The target is ParE, a plasmid stabilization system protein from an unclassified Roseateles bacterium. Its binding site is a largely helical surface of mixed hydrophobic and charged side chains, bordered by strands. The binder is a 73-residue miniprotein with two helices joined by a loop.

Target sequence: MKVAFSRVAQTELFDILIRIFHENPFAARKMRKEFFRKLSLLAFQPGLGTRGEDFETRETFVKGRYRIVYRVEDEVLWIARIIHTARLWPPG

Starting binder: MSSEESELKRLRRLLIRIARRQFEQFQRALSESHGSDGDDAVSMETIEEQLDILFRAFERLQFLVRAMQRSQQ

In silico complex, binder last:
Amino acid sequence: MKVAFSRVAQTELFDILIRIFHENPFAARKMRKEFFRKLSLLAFQPGLGTRGEDFETRETFVKGRYRIVYRVEDEVLWIARIIHTARLWPPG
Amino acid sequence: MSSEESELKRLRRLLIRIARRQFEQFQRALSESHGSDGDDAVSMETIEEQLDILFRAFERLQFLVRAMQRSQQ
Repeated sequence: MKVAFSRVAQTELFDILIRIFHENPFAARKMRKEFFRKLSLLAFQPGLGTRGEDFETRETFVKGRYRIVYRVEDEVLWIARIIHTARLWPPG
Repeated sequence: MSSEESELKRLRRLLIRIARRQFEQFQRALSESHGSDGDDAVSMETIEEQLDILFRAFERLQFLVRAMQRSQQ
């Protein structure tokens, strides 16, 4: 299944990785790898996430810190949002 | 803070500014290619390519700073 990003999700992913890069470029490289690993898994198994806030969306998490909001349309995995969680979970 | 650490932080901030500008220009160009009414969606591969520009630039910068450090010894 192909993966496509909304304009908002593109900006959100870029900003997340830039912020980490500013602090630690090695950590940013690792987090980039984790994001794309999760996205590839979702493209293979879109049912992995849970139902989101909207009836048509689902969500899953990267390292318990970032929420990916997505939906499937016409056999395309649509990434609608990538949001920093309000809480760091699991804690510590 | 060492002068090497301070220089690396300054150069990272510069790279971030450049990378953000390039990313914004990319998104603007995408909107223009869709004839003003197009969808701005991009593939996962295209996003990876845009991020790769930043990480490659940083690797070059890190190599340069290390070379400068050795020449001061």

All structures and effects here are computed by comparing predicted interfaces; none is measured. Each trial makes substitutions in the parent, the best binder so far.

## Trial 1: positions 43 and 48

Is predicted binding preserved, improved or reduced following S to I at position 43 and E to Y at position 48? It is reduced. Loop position 43 remains peripheral, while the tyrosine on helix 2 keeps target F36 and adds R32. The binder's loop, however, loses backbone hydrogen bonds to target F5 and Q10, which may explain the decline.

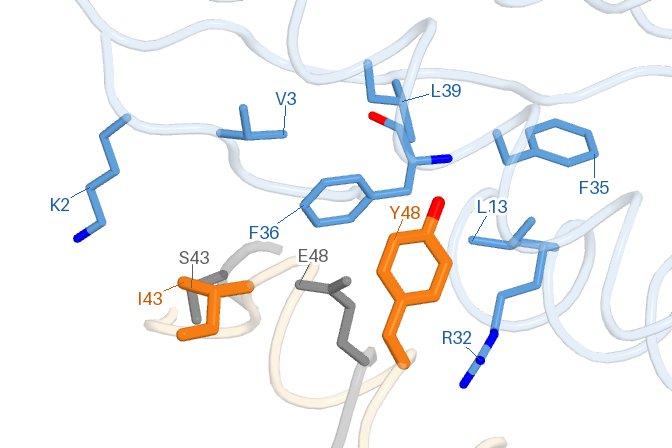
S to I at 43 and E to Y at 48, with old side chains gray, new ones orange, and target residues including V3, R32 and F36 blue. Dashes in these pictures mark polar contacts in a single prediction; the description keeps to bonds found in a majority of the models.

## Trial 2: positions 55 and 58

How do F to W at position 55 and F to V at position 58 affect binding strength? It is predicted to be essentially unaffected. On helix 2, tryptophan retains target F21, A28 and R29, trading R32 for a hydrogen bond to the P25 backbone. The smaller valine loses P25 but still reaches F21.

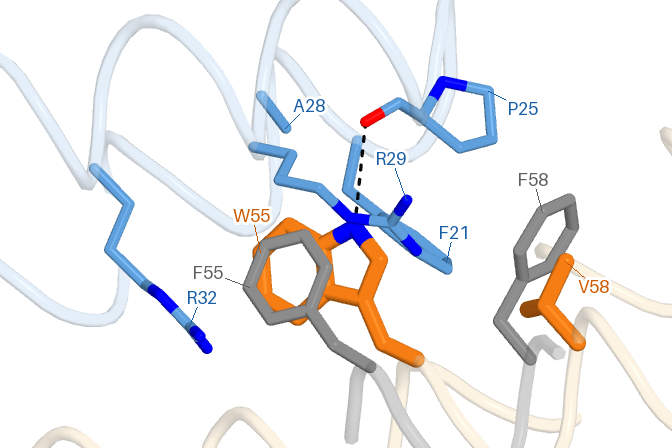
F to W at 55 and F to V at 58, with target F21, P25 and R29.

## Trial 3: positions 40 and 41

Would D to G at position 40 and A to S at position 41 disrupt binding? No, modelled binding looks undisturbed. Glycine gives up the loop's salt bridge to target R7 but keeps the backbone hydrogen bond to Q10, and serine rests against W78 as alanine does. The salt bridge seems dispensable.

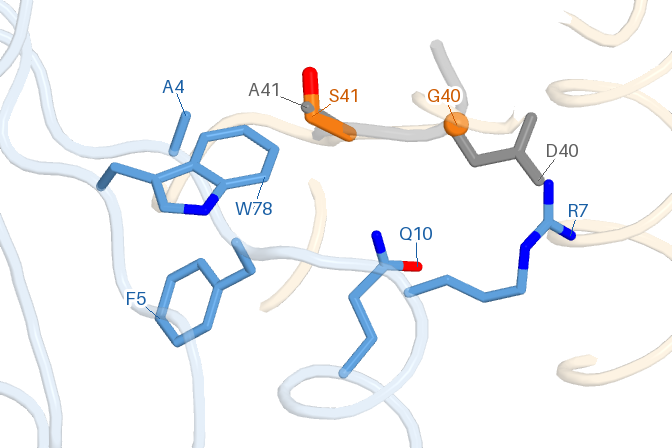
D to G at 40 and A to S at 41, with target R7, Q10 and W78.

## Trial 4: position 48

What does E to Q at position 48 mean for binding? Predicted binding is enhanced, and this variant becomes the parent. Glutamine keeps the contact with target F36 and adds side-chain and backbone hydrogen bonds to R32. A neutral amide probably sits more comfortably than a charge beside the aromatic ring.

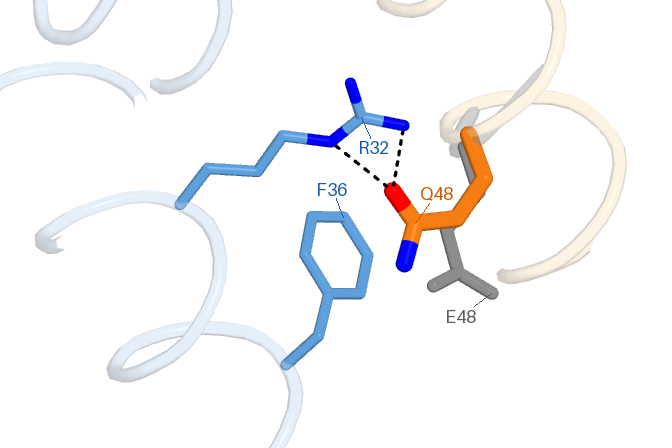
E to Q at 48, with target R32 and F36.

## Trial 5: positions 54 and 55

Which binds more tightly, the parent or a variant with L to E at position 54 and F to Y at position 55? The parent is predicted to, by far. Leucine on helix 2 covers target I18 and F21; glutamate leaves both for F14. Tyrosine keeps the phenylalanine's partners, but binder R12 and I16 lose F21. A charge on this hydrophobic patch is a plausible cause.

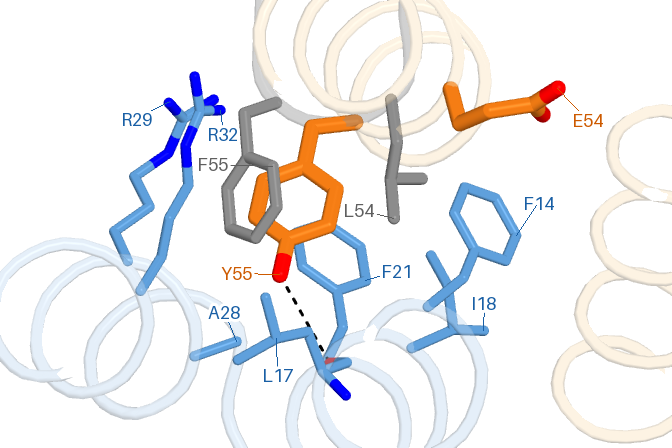
L to E at 54 and F to Y at 55, with target F14, I18 and F21.

## Trial 6: positions 12 and 58

Is predicted binding preserved, improved or reduced after R to G at position 12 and F to H at position 58? It is reduced. Arginine on helix 1 lies against target F21, H22 and P25 and hydrogen-bonds to the H22 backbone; glycine only grazes H22. Histidine keeps F21 and swaps P25 for I18. Losing the long arginine seems the likelier cost.

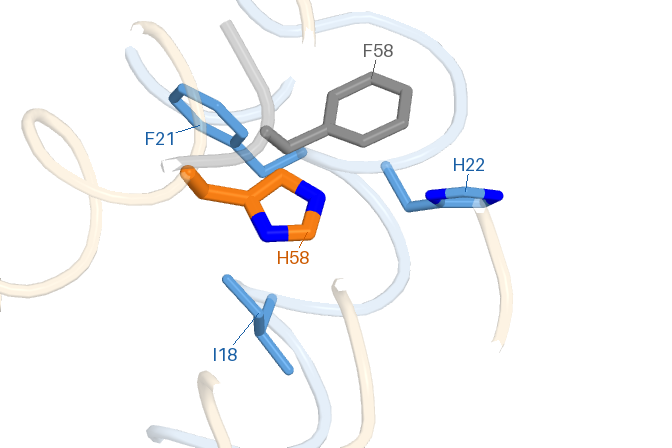
F to H at 58, with target I18, F21 and H22, and the old binder laid onto the new pose.

## Trial 7: position 59

What impact does E to R at position 59 have on binding strength? Little or none is predicted. A salt bridge from helix 2 to target R29 gives way to neighbouring positive charges. Perhaps these flexible side chains are solvated well enough that their pairing matters little.

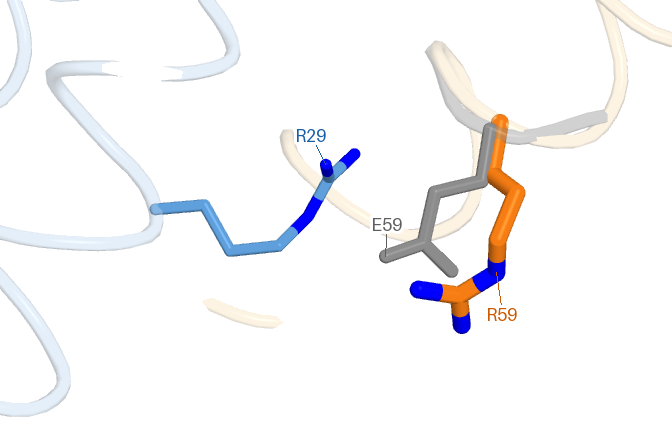
E to R at 59, with target R29.

## Trial 8: positions 41 and 68

Would A to S at position 41 and M to R at position 68 disrupt binding? No, they enhance predicted binding, and both pass into the new parent. Serine keeps alanine's contact with target W78, and neither residue at 68, late in helix 2, consistently meets the target. The contacts leave this gain unexplained.

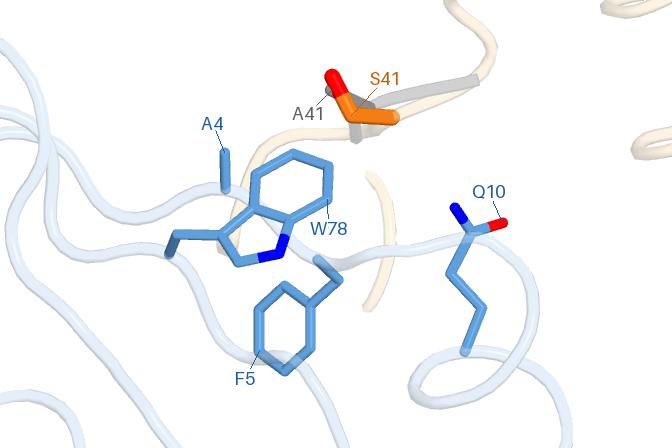
A to S at 41, with target F5, Q10 and W78.

## Trial 9: position 54

What follows for binding from L to K at position 54? Predicted binding is greatly reduced. Like glutamate earlier, lysine abandons target I18 and F21 for F14, and binder I16 loses F21 too. This lone substitution suggests that the patch needs a hydrophobic partner here.

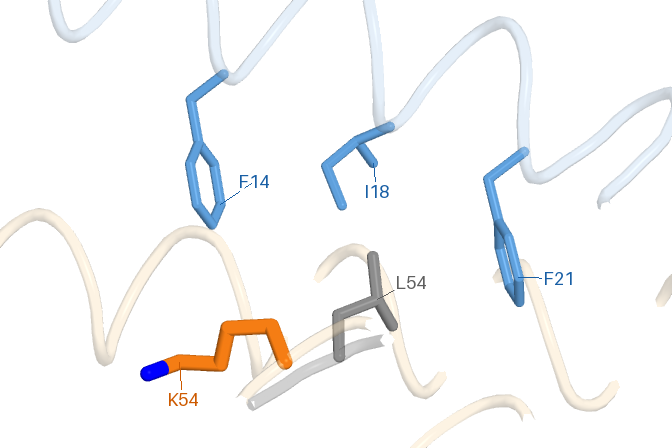
L to K at 54, with target F14, I18 and F21.

## Trial 10: positions 20 and 48

Which binds more tightly, the parent or a variant with R to K at position 20 and Q to F at position 48? Neither; their predictions look equivalent. Lysine on helix 1 stays positive but exchanges target I18 and the D15 salt bridge for contact with F14. Phenylalanine loses the hydrogen bonds to R32 and spreads across L13, F35, F36 and L39, which may compensate.

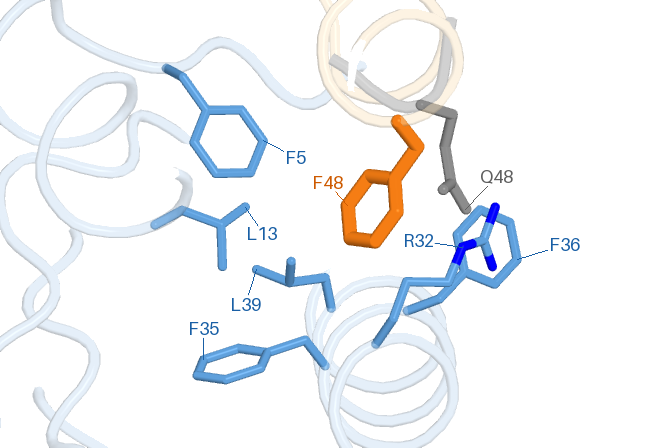
Q to F at 48, with target L13, F35, F36 and L39.

## Trial 11: positions 51 and 52

Is predicted binding preserved, improved or reduced by L to S at position 51 and D to P at position 52? It is sharply reduced. Serine hydrogen-bonds to target R32 but vacates leucine's hydrophobic seat among F14, L17 and F36. Proline removes the salt bridge to R32 and may distort helix 2. The binder settles differently, and either substitution could be responsible.

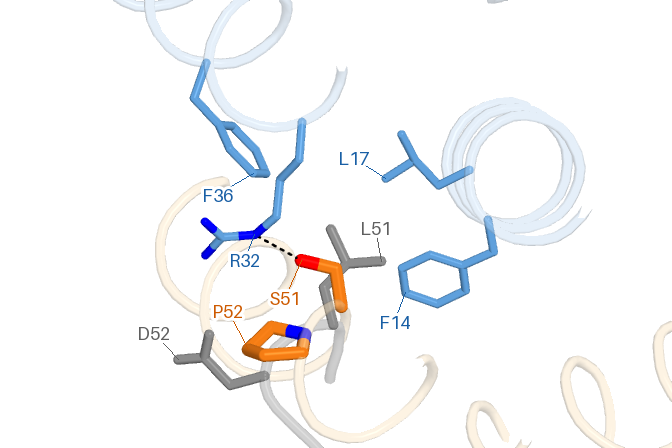
L to S at 51 and D to P at 52, with target F14, L17, R32 and F36.

## Trial 12: position 12

How does R to E at position 12 affect binding strength? Predicted strength falls steeply. Arginine lies along target F21 and P25 and hydrogen-bonds to the backbone of F21 and H22, whereas glutamate scarcely reaches H22. Like glycine, it lacks the length and hydrogen-bond donors that this helix end appears to favor.

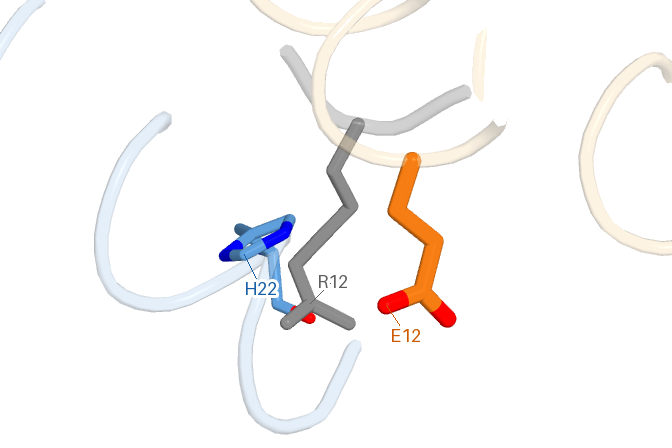
R to E at 12, with target H22, and the old binder laid onto the new pose.

## Trial 13: positions 40 and 42

Would D to N at position 40 and V to Y at position 42 disrupt binding? Yes, predicted binding weakens. Tyrosine preserves valine's backbone pairing with target F5 and contact with Q10. Asparagine loses both the R7 salt bridge and the backbone hydrogen bond to Q10. Since the tolerated glycine keeps that backbone bond, loop placement may matter more than charge.

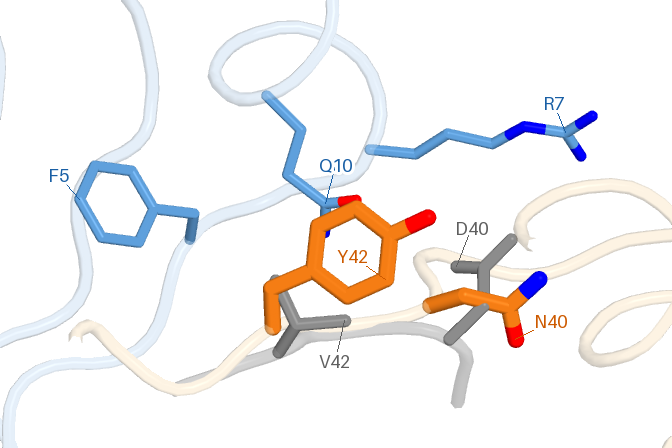
D to N at 40 and V to Y at 42, with target F5, R7 and Q10.

## Trial 14: positions 44 and 48

What do M to Y at position 44 and Q to E at position 48 mean for binding? Predicted binding is much reduced. At the start of helix 2, tyrosine retains methionine's partners, target V3, F5 and F36, and glutamate forms a salt bridge with R32. Yet binder I47 loses F36 and L54 loses I18. The reversal undoes an earlier gain, and the rigid ring may also displace the helix.

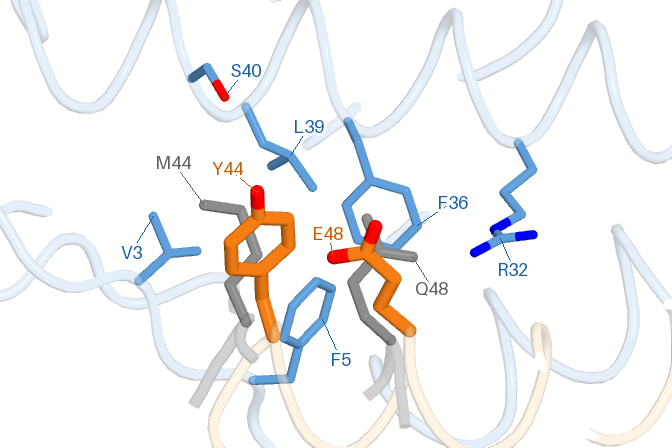
M to Y at 44 and Q to E at 48, with target V3, F5, R32 and F36.

## Trial 15: positions 13 and 48

Which binds more tightly, the parent or a variant with R to K at position 13 and Q to L at position 48? Neither, as modelled. Position 13 on helix 1 only brushes target H22 either way. Leucine lies against target L13, R32 and F36 and keeps the backbone hydrogen bond to R32, so glutamine's amide appears replaceable.

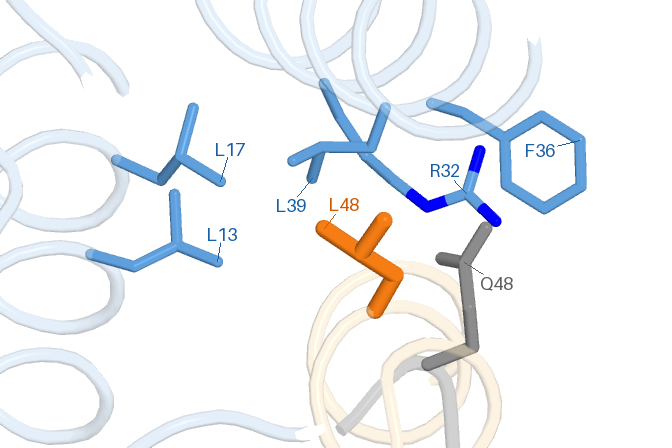
Q to L at 48, with target L13, R32 and F36.

## Trial 16: positions 20 and 54

Is predicted binding preserved, improved or reduced following R to S at position 20 and L to Q at position 54? It is greatly reduced. Serine replaces the salt bridge to target D15 with a hydrogen bond. Glutamine leaves I18 and F21 for F14, as the charged replacements do, suggesting that even neutral polarity suits position 54 poorly. Both substitutions may contribute.

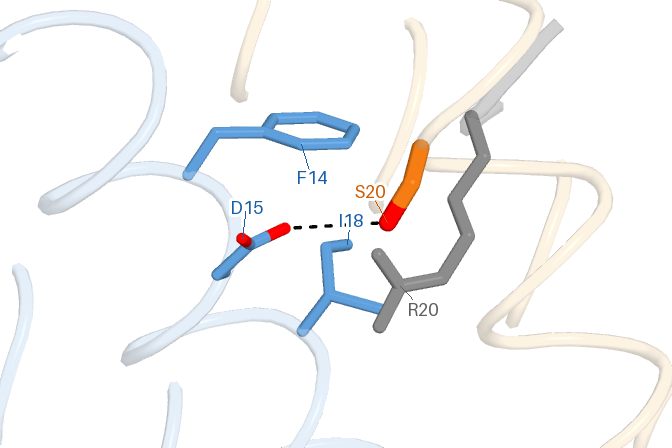
R to S at 20, with target F14, D15 and I18.

## Trial 17: positions 47 and 58

What impact do I to L at position 47 and F to H at position 58 have on binding strength? Predicted strength increases, making this the parent. Leucine on helix 2 keeps target F5 and Q10 but releases F36, while histidine preserves the ring contacts with F21 and P25. Binder R20 gains target F14, and binder L51 gains target L13. Subtle repacking may help, though neither substitution is tested alone.

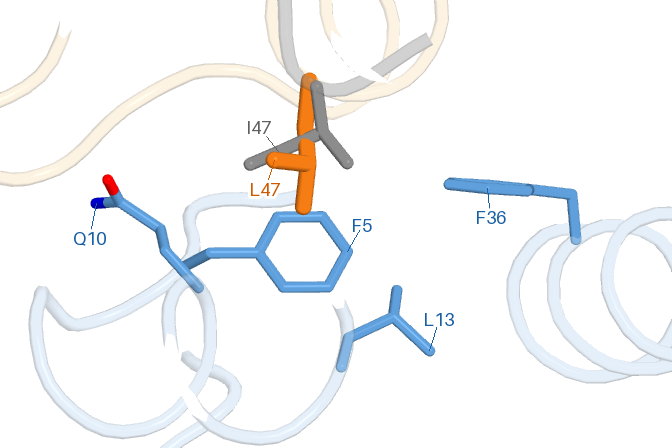
I to L at 47, with target F5, Q10, L13 and F36.

## Trial 18: positions 20 and 62

Would R to Q at position 20 and Q to R at position 62 disrupt binding? Yes, severely, in the prediction. Glutamine keeps target F14 but loses the D15 salt bridge. The new arginine on helix 2, previously a position without lasting contacts, reaches F21 and P25 while binder R12 loses both. Lost charge or competition between the arginines could explain this.

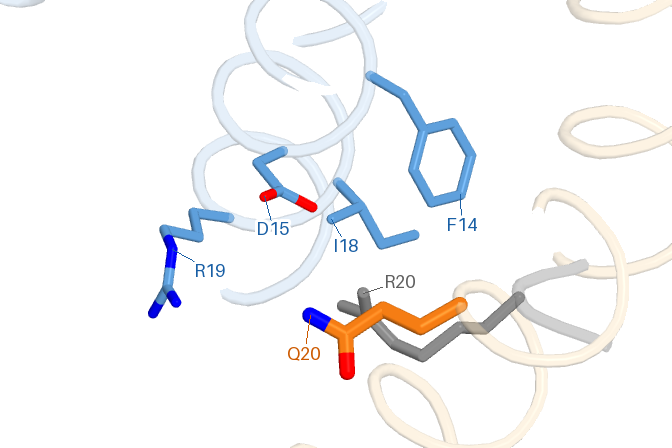
R to Q at 20, with target F14, D15 and I18.

## Trial 19: positions 20 and 37

What follows for binding from R to Q at position 20 and D to L at position 37? Predicted binding drops heavily. Loop position 37 stays clear of the target, while glutamine loses target F14 and D15, and binder R12 loses F21 and H22. The recurring decline points toward position 20, though it is never changed alone.

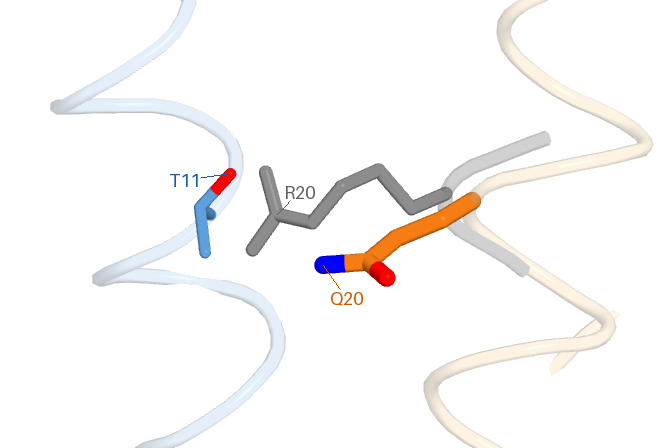
R to Q at 20, with target T11, and the old binder laid onto the new pose.

## What this target wants

The best design comes from trial 17 and is predicted to bind far better than the start, with a confidently modelled interface. It carries A to S at 41, I to L at 47, E to Q at 48, F to H at 58 and M to R at 68.

Final binder: MSSEESELKRLRRLLIRIARRQFEQFQRALSESHGSDGDDSVSMETLQEQLDILFRAHERLQFLVRARQRSQQ

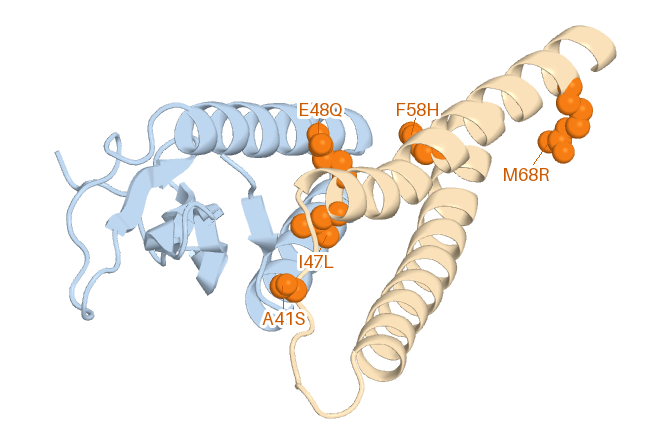
The final complex, with the target pale blue, the binder pale orange, and side chains that differ from the start as orange spheres.

On helix 1, the predictions favor arginine at 12, against target F21, H22 and P25, and a positive side chain at 20, near D15. Binder I16, F23, Q27 and S31 also line the interface but are untested.

On helix 2, they favor leucine at 54 against target F21 and, less certainly, methionine at 44 and leucine at 51 against the hydrophobic surface around F36. Position 48 does well with glutamine and appears to accept leucine or phenylalanine. The best design has leucine at 47 and rings at 55 and 58, with some latitude at the latter two.

The loop seems to need its backbone hydrogen bonds to target F5 and Q10, whereas the salt bridges from positions 40 and 59 look optional. The predictions argue against polar residues at 54, glutamate at 12 or 48, neutral replacements at 20, and serine at 51 together with proline at 52.